# A minibinder against an anti-sigma regulatory factor from Micromonosporaceae

The starting design, a 67-residue minibinder, rests two helices against an anti-sigma regulatory factor (Ser/Thr protein kinase) from Micromonosporaceae. Its structures and binding effects, however plausible, are all computed rather than measured.

Target sequence: MTMSGWGMRRPPGSDDEIGRWRLDDAAQLRCLRAGLTEALTAPARRADPPDLTERLLIVATELAGNALRHSGPPVVVVLRTDGHVIVDVADDAGHRVPAVDRQRAPGAGGLGLRLAAEMAEEVGWYPEGSGKHVWASFTI

Starting design: RRRPAYLNGIPLSPEAAEELETFEAVALRLSYIVKGLEAGRDREYLLRILRDVIEEYGEEYVLEVYN

Backbone model:
């Protein structure tokens, strides 16, 4: 598992949805980042790790961007539990399993998924209907 | 349903919007790297991320975004 991190498994349980965005193209990624920044700076979240917002912004950008490039318009949901924040990216391409492919195809643009797996506490994916969810979790 | 991208209230072409997104995504990674290096965090890891960004986008582009 250490080479990719991207296995088929569900994220930790979640209590609260703190943001939801439907992205039609890459131009909307800046709206995702702005919305996520606002949701994460709410006063009730003072216990978060100091670099959490930065890591979440990078990972959400990479996962959603990957879906836009390879799968189609995703829905991004960010959820919070007592111990985790989860970025969940849903699309309609359940047959396209995420993989870190920079080692296999230089210049293929897979560096973002490797970075996501390194920045998050855990990453994974699971099928749903004709599509899938690609997610990353962060300890808080 | 597709929403146009804007810069300072001006709609952007799809190509310009994609270029702006690339710029912002790279800037975000560079900011994370710089702040981490300044804080004394995991230097080897952060320099590797920097190398990966330069390899993907080219040194000239990365310098443009950093400045």
């Amino acid at each position: 598992m250490t080479m990719s991190g991207w296995g088929m498994r569900r994220p930790p349980g979640s209590d609260d949805e703190i943001g939801r965005w439907r992205l039609d193209d890459a131009a909307q990624l800046r709206c995702l980042r702005a919305g996520l920044t606002e949701a994460l700076t709410a006063p009730a979240r003072r216990a978060d790790p100091p670099d959490l917002t930065e890591r979440l912004l990078i990972v959400a950008t990479e996962l959603a961007g990957n879906a836009l490039r390879h799968s189609g318009p995703p829905v991004v949901v960010v959820l919070r539990t007592d111990g985790h924040v989860i970025v969940d990216v849903a699309d309609d391409a359940g047959h396209r399993v995420p993989a870190v492919d920079r080692q296999r195809a230089p210049g293929a643009g897979g560096l973002g998924l490797r970075l996501a797996a390194e920045m998050a506490e855990e990453v994974g994916w699971y099928p749903e209907g004709s599509g899938k969810h690609v997610w990353a979790s962060f300890t808080i | 349903r597709r929403r146009p991208a804007y810069l300072n209230g001006i709609p952007l072409s799809p190509e310009a919007a994609e270029e702006l997104e690339t710029f912002e995504a790279v800037a975000l990674r560079l900011s994370y790297i710089v702040k981490g290096l300044e804080a004394g965090r995991d230097r080897e890891y952060l320099l590797r991320i920097l190398r990966d960004v330069i390899e993907e986008y080219g040194e000239e582009y990365v310098l443009e975004v950093y400045n």

On binder helix 1, Leu28 and Tyr32 lie against the target's Ile58 and its neighbours, while Glu21, Glu24, Arg29 and Lys35 form salt bridges. Helix 2 lies along the target's Arg114, Leu115 and Glu118. Each mutant is made from, and compared with, the best design so far, called the template.

## The edges of the interface

Glu21Asn alters a helix 1 residue that touches the target's Leu29 and pairs with its Arg33. The predicted grip on the target tightens, and this mutant becomes the template. Asn21 keeps the Leu29 contact and hydrogen-bonds to Arg33, while binder Glu18 gains a salt bridge to target Arg69 and binder Tyr32 a hydrogen bond to target Asp51. A neutral amide may suffice because binder Glu24 already pairs with Arg33.

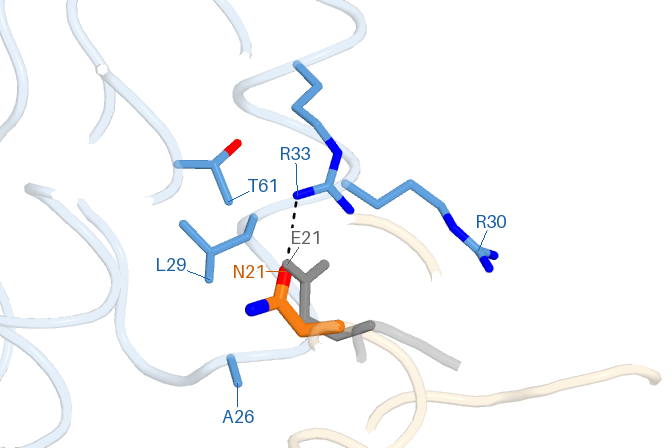
Glu21Asn near target Leu29 and Arg33, with the old side chain gray, the new one orange and target residues blue. Each close-up shows one of several predicted models, with close polar atoms joined by dashes; only those that persist from model to model count as bonds in the text.

Gly36Lys adds a side chain where helix 1 has no steady target contact. By prediction, it is a large loss for binding. Lys36 does pair with target Asp51, but perhaps the site has too little room for it.

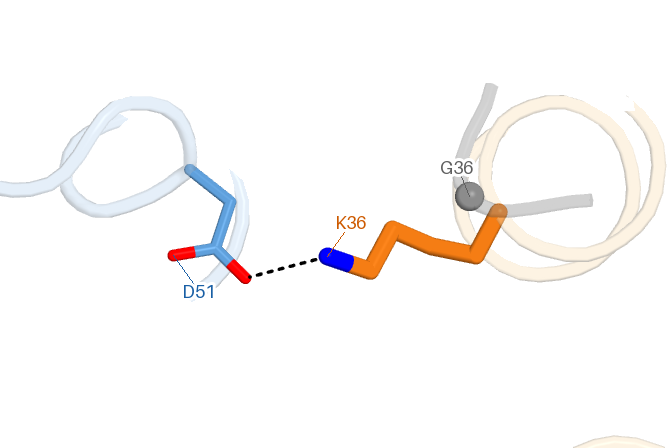
Gly36Lys beside target Asp51.

Leu47Phe changes a helix 2 residue also lacking steady contact. The modelled interface binds worse. Phe47 stays clear of the target too, and although binder Arg41 settles against target Asp51, the contacts do not explain the loss.

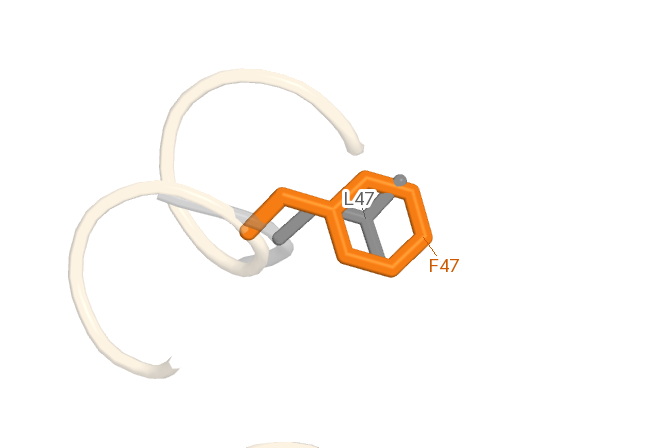
Leu47Phe, with no target residue close enough to draw.

## Around the target's Asp51 and Ile58

Tyr32Arg replaces the ring that touches target Asp51, Glu54, Arg55, Ile58 and Met119. Predicted binding is greatly reduced. No reliable pose emerges, suggesting that a flexible cation cannot stand in for a ring on this partly nonpolar surface.

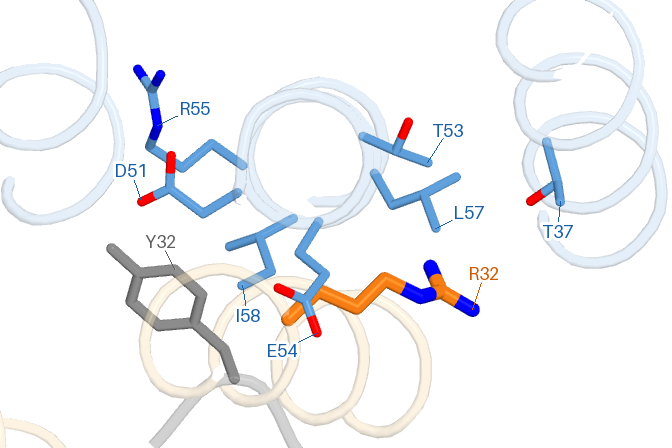
Tyr32Arg laid onto the template's pose, near target Asp51, Glu54, Arg55 and Ile58.

Arg41Leu changes a loop residue that only grazes target Pro50 and Asp51. The mutant is computed to be a far weaker hit than the template. It cannot be placed with confidence; a positive charge near Asp51 may matter more than the faint contact implies.

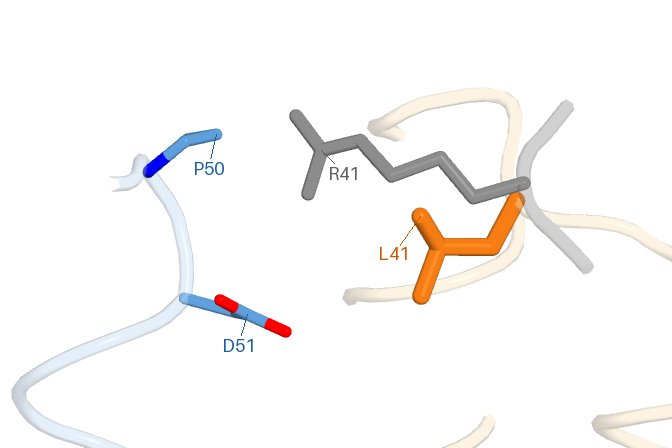
Arg41Leu laid onto the template's pose, beside target Pro50 and Asp51.

Leu28Met alters the side chain nestled against target Arg33, Leu57 and Ile58. The modelled grip loosens sharply. Met28 keeps those partners and reaches Thr61, but binder Arg48 loses its salt bridge to target Glu118. Leucine's compact, branched shape probably seats the helix better.

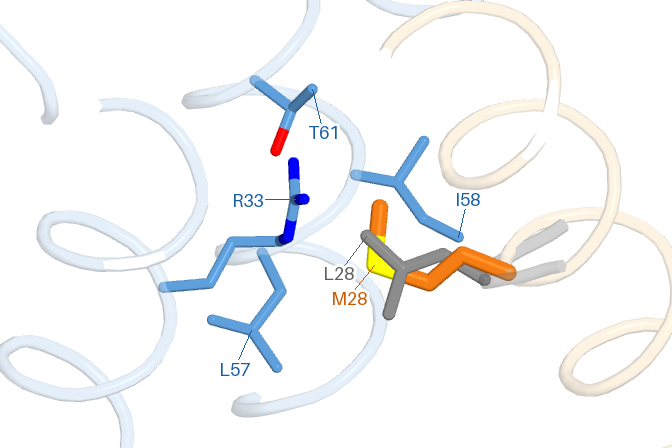
Leu28Met among target Arg33, Leu57, Ile58 and Thr61.

## The flanks at the target's Arg30 and Glu118

Leu20Lys changes a helix 1 residue that brushes target Arg30. The prediction makes it a large loss for binding. No dependable pose is found, perhaps because leucine supports the binder's own packing, and a charge like that of Arg30 could add to the cost.

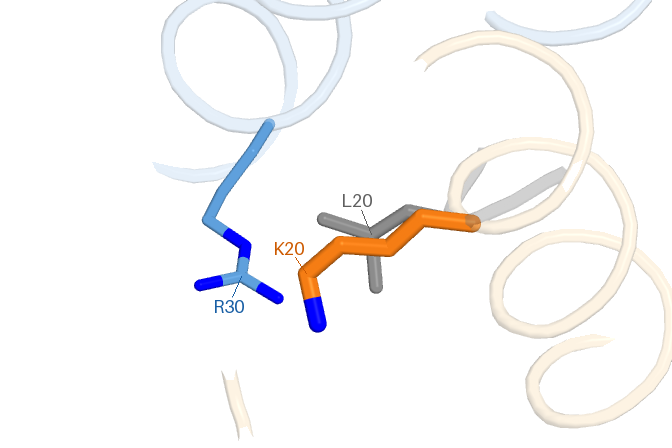
Leu20Lys beside target Arg30.

Tyr45Asn shrinks a helix 2 residue in light contact with target Leu115, Glu118 and Met119. This interface is expected to bind much worse. Asn45 only skims Glu118, and binder Arg48 moves near the like-charged target Arg114, with which binder Asp52 now pairs. The ring may shelter the nonpolar patch.

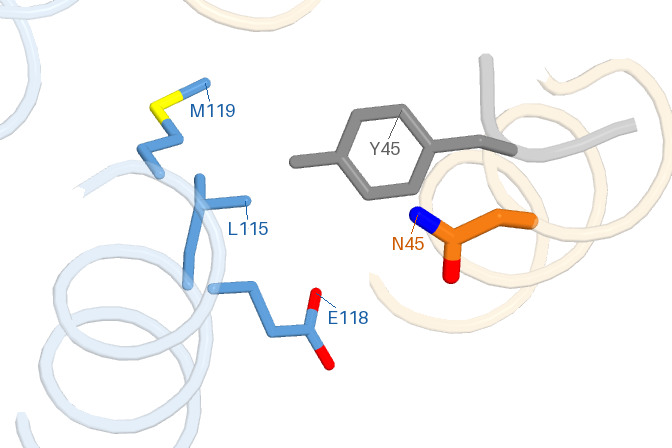
Tyr45Asn near target Leu115, Glu118 and Met119.

Asp52Phe replaces a helix 2 acid lying against target Leu111. Modelled binding is much reduced. Phe52 spreads over target Arg114, Leu115 and Glu118, but distant contacts vanish, including the salt bridge from binder Glu18 to target Arg69. The added bulk may shift the whole binder.

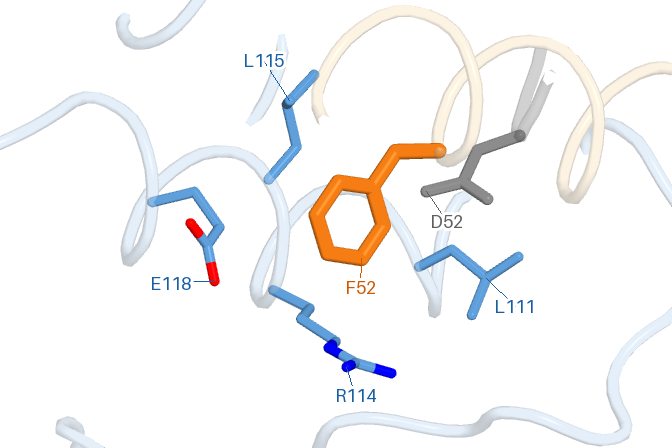
Asp52Phe near target Leu111, Arg114, Leu115 and Glu118.

## The face of helix 1 and the far end of helix 2

Tyr32Met revisits the ring that spans the target from Asp51 to Met119. It yields a far weaker predicted hit than the template. Met32 retains Glu54, Ile58 and Met119 but loses Asp51 and Arg55, so a nonpolar chain apparently lacks the necessary breadth.

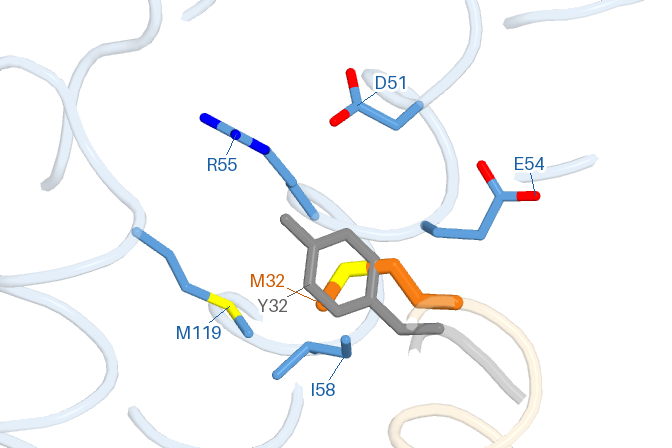
Tyr32Met among target Asp51, Glu54, Arg55, Ile58 and Met119.

Leu20Tyr enlarges the residue at the fringe of target Arg30. The computed grip loosens greatly. Tyr20 presses against Arg30, and binder Glu56 gains a hydrogen bond to the backbone of target Gly107. Since lysine also fares badly, leucine's value may lie in its fit within the binder.

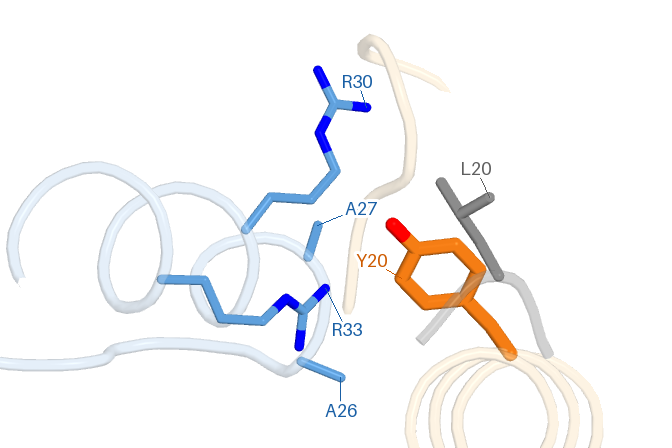
Leu20Tyr near target Ala26, Ala27, Arg30 and Arg33.

Glu56Met removes the charge from a helix 2 residue resting on target Leu111. In the model, it is a large loss for binding. Met56 touches the same leucine, so the contacts offer no explanation.

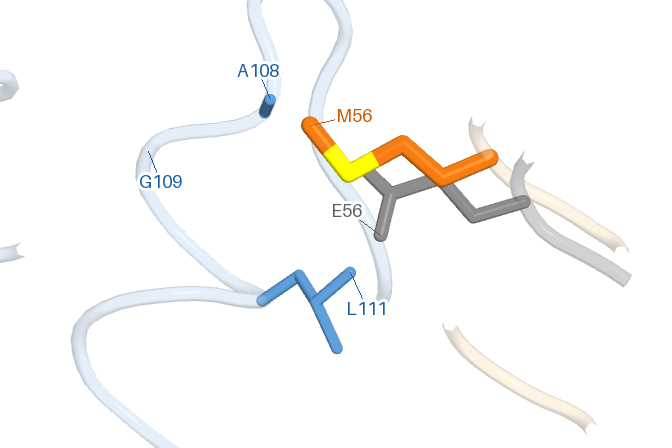
Glu56Met beside target Ala108, Gly109 and Leu111.

## The helix 1 end beside the target's Ala27

Ala17Ser adds a hydroxyl to a residue touching target Ala27. The interface is predicted to bind worse. Ser17 keeps that contact and nearby residues gain others, but serine's polarity and lower helix propensity may count against it.

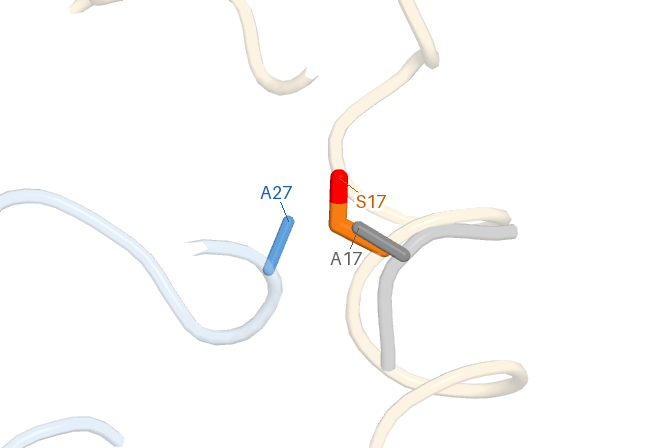
Ala17Ser beside target Ala27.

Glu24Arg reverses the charge that bridges target Arg30 and Arg33. Expected binding is sharply reduced. No convincing pose remains, most likely because attraction to both arginines turns into repulsion.

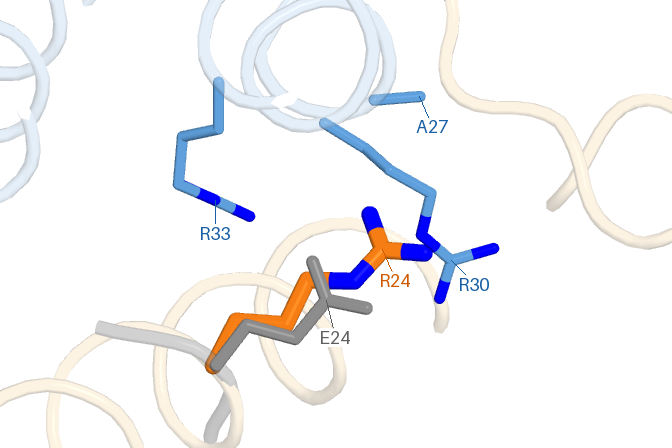
Glu24Arg laid onto the template's pose, near target Ala27, Arg30 and Arg33.

## Helix 2 and its polar contacts

Arg48Phe replaces the salt-bridge partner of target Glu118. The mutant is a far weaker hit than the template, by prediction. Phe48 lies against Glu118 without offsetting its charge, binder Glu56 approaches the like-charged target Glu62, and the bridge to target Arg69 is lost. Packing seems a poor substitute for charge pairing here.

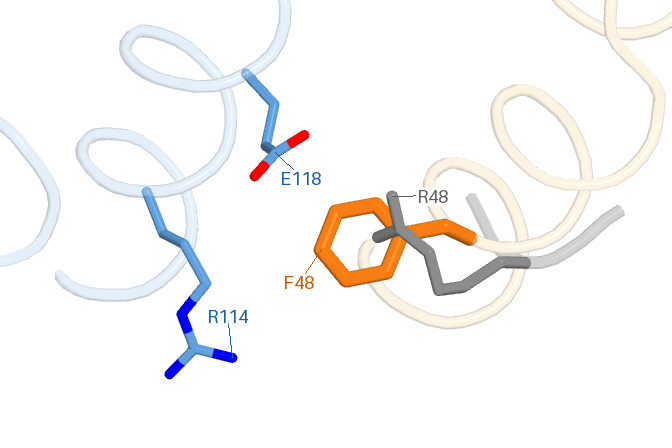
Arg48Phe near target Arg114 and Glu118.

Glu56Tyr puts a ring in place of the acid beside target Leu111. The predicted grip loosens markedly. Tyr56 keeps Leu111, reaches target Arg104, Ala105 and Pro106, and hydrogen-bonds to the Ala105 backbone. As methionine also loses, the negative charge may be what matters, though the contacts do not show why.

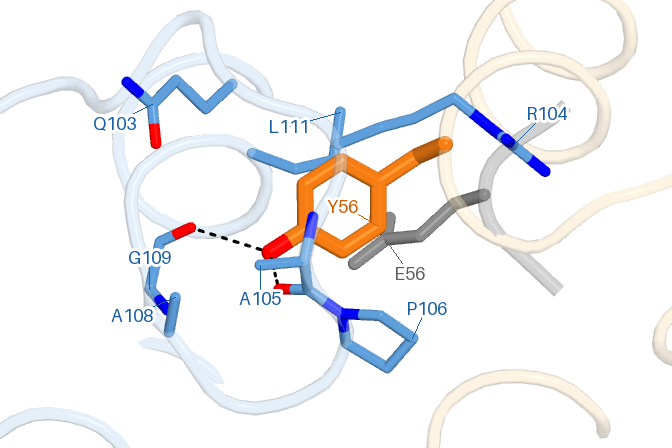
Glu56Tyr near target Arg104, Ala105, Pro106 and Leu111.

## The middle of helix 1

Leu28Lys introduces a charge where leucine meets target Arg33, Leu57 and Ile58. It is computed to be a large loss for binding. The complex has no trustworthy pose; lysine presumably shares methionine's poorer shape and also buries a cation beside an arginine.

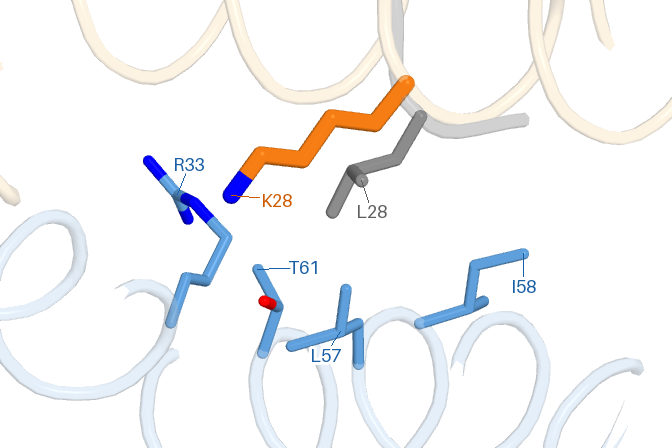
Leu28Lys laid onto the template's pose, among target Arg33, Leu57, Ile58 and Thr61.

Arg29Leu replaces a binder residue that pairs with target Glu62 and touches Leu115. The modelled interface binds better, and this mutant becomes the template. Leu29 contacts both Ile58 and Leu115 on the target. This nonpolar packing apparently outweighs the loss of the salt bridge, of binder Ala17's contact with target Ala27, and of Tyr32's hydrogen bond to target Asp51.

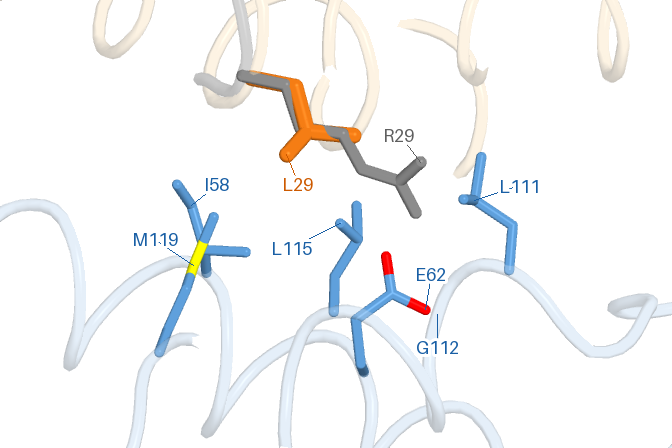
Arg29Leu near target Ile58, Glu62 and Leu115.

Tyr32Phe removes the hydroxyl from the ring contacting target Asp51, Glu54, Arg55, Ile58 and Met119. Predicted binding is essentially unchanged, so the template keeps tyrosine. Phe32 retains all those partners but Glu54. Taken with the arginine and methionine mutants, this suggests that the ring matters most, at least in a template whose hydroxyl no longer bonds to Asp51.

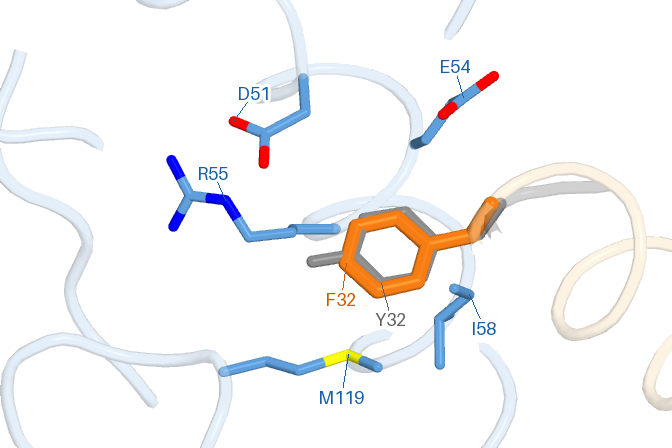
Tyr32Phe among target Asp51, Glu54, Arg55, Ile58 and Met119.

## What the target asks of a binder

The best design carries Glu21Asn + Arg29Leu. It has a confidently modelled interface and is predicted to bind far better than the starting design.

Final design: RRRPAYLNGIPLSPEAAEELNTFEAVALLLSYIVKGLEAGRDREYLLRILRDVIEEYGEEYVLEVYN

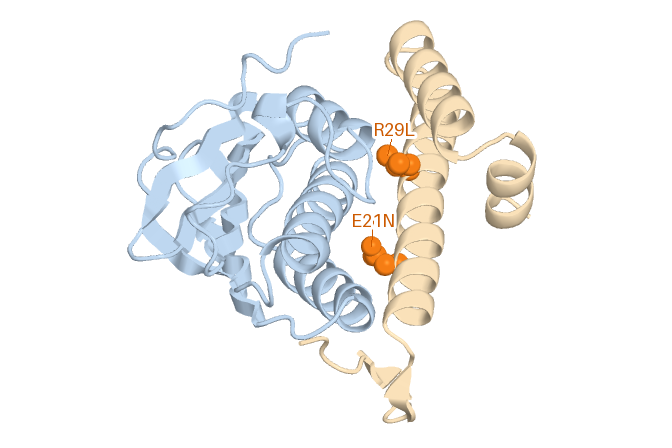
The final complex, target pale blue and binder pale orange, with side chains that differ from the start as orange spheres.

The predictions favor a nonpolar centre over the target's Leu57, Ile58, Leu115 and Met119, formed by binder leucines at 28 and 29 and an aromatic ring, tyrosine or phenylalanine, at 32. Around it they favor matched charges, with binder Glu24 facing Arg30 and Arg33 and binder Arg48 facing Glu118, while neutral asparagine is preferred to glutamate at 21. Binder Glu18, Lys35 and Ile49 also meet the target, at Arg69, Glu54 and Leu115 respectively, but their importance is untested.

The predictions weigh against positive charge at binder positions 20, 24, 28 and 32, methionine at 28 or 32, and large uncharged replacements for Arg48, Asp52 or Glu56. They also favor retaining Ala17, Leu20, Gly36, Arg41, Tyr45 and Leu47, although these touch the target little or not at all. On this surface, an added contact often comes with weaker predicted binding, so each must be judged by how the rest of the binder sits.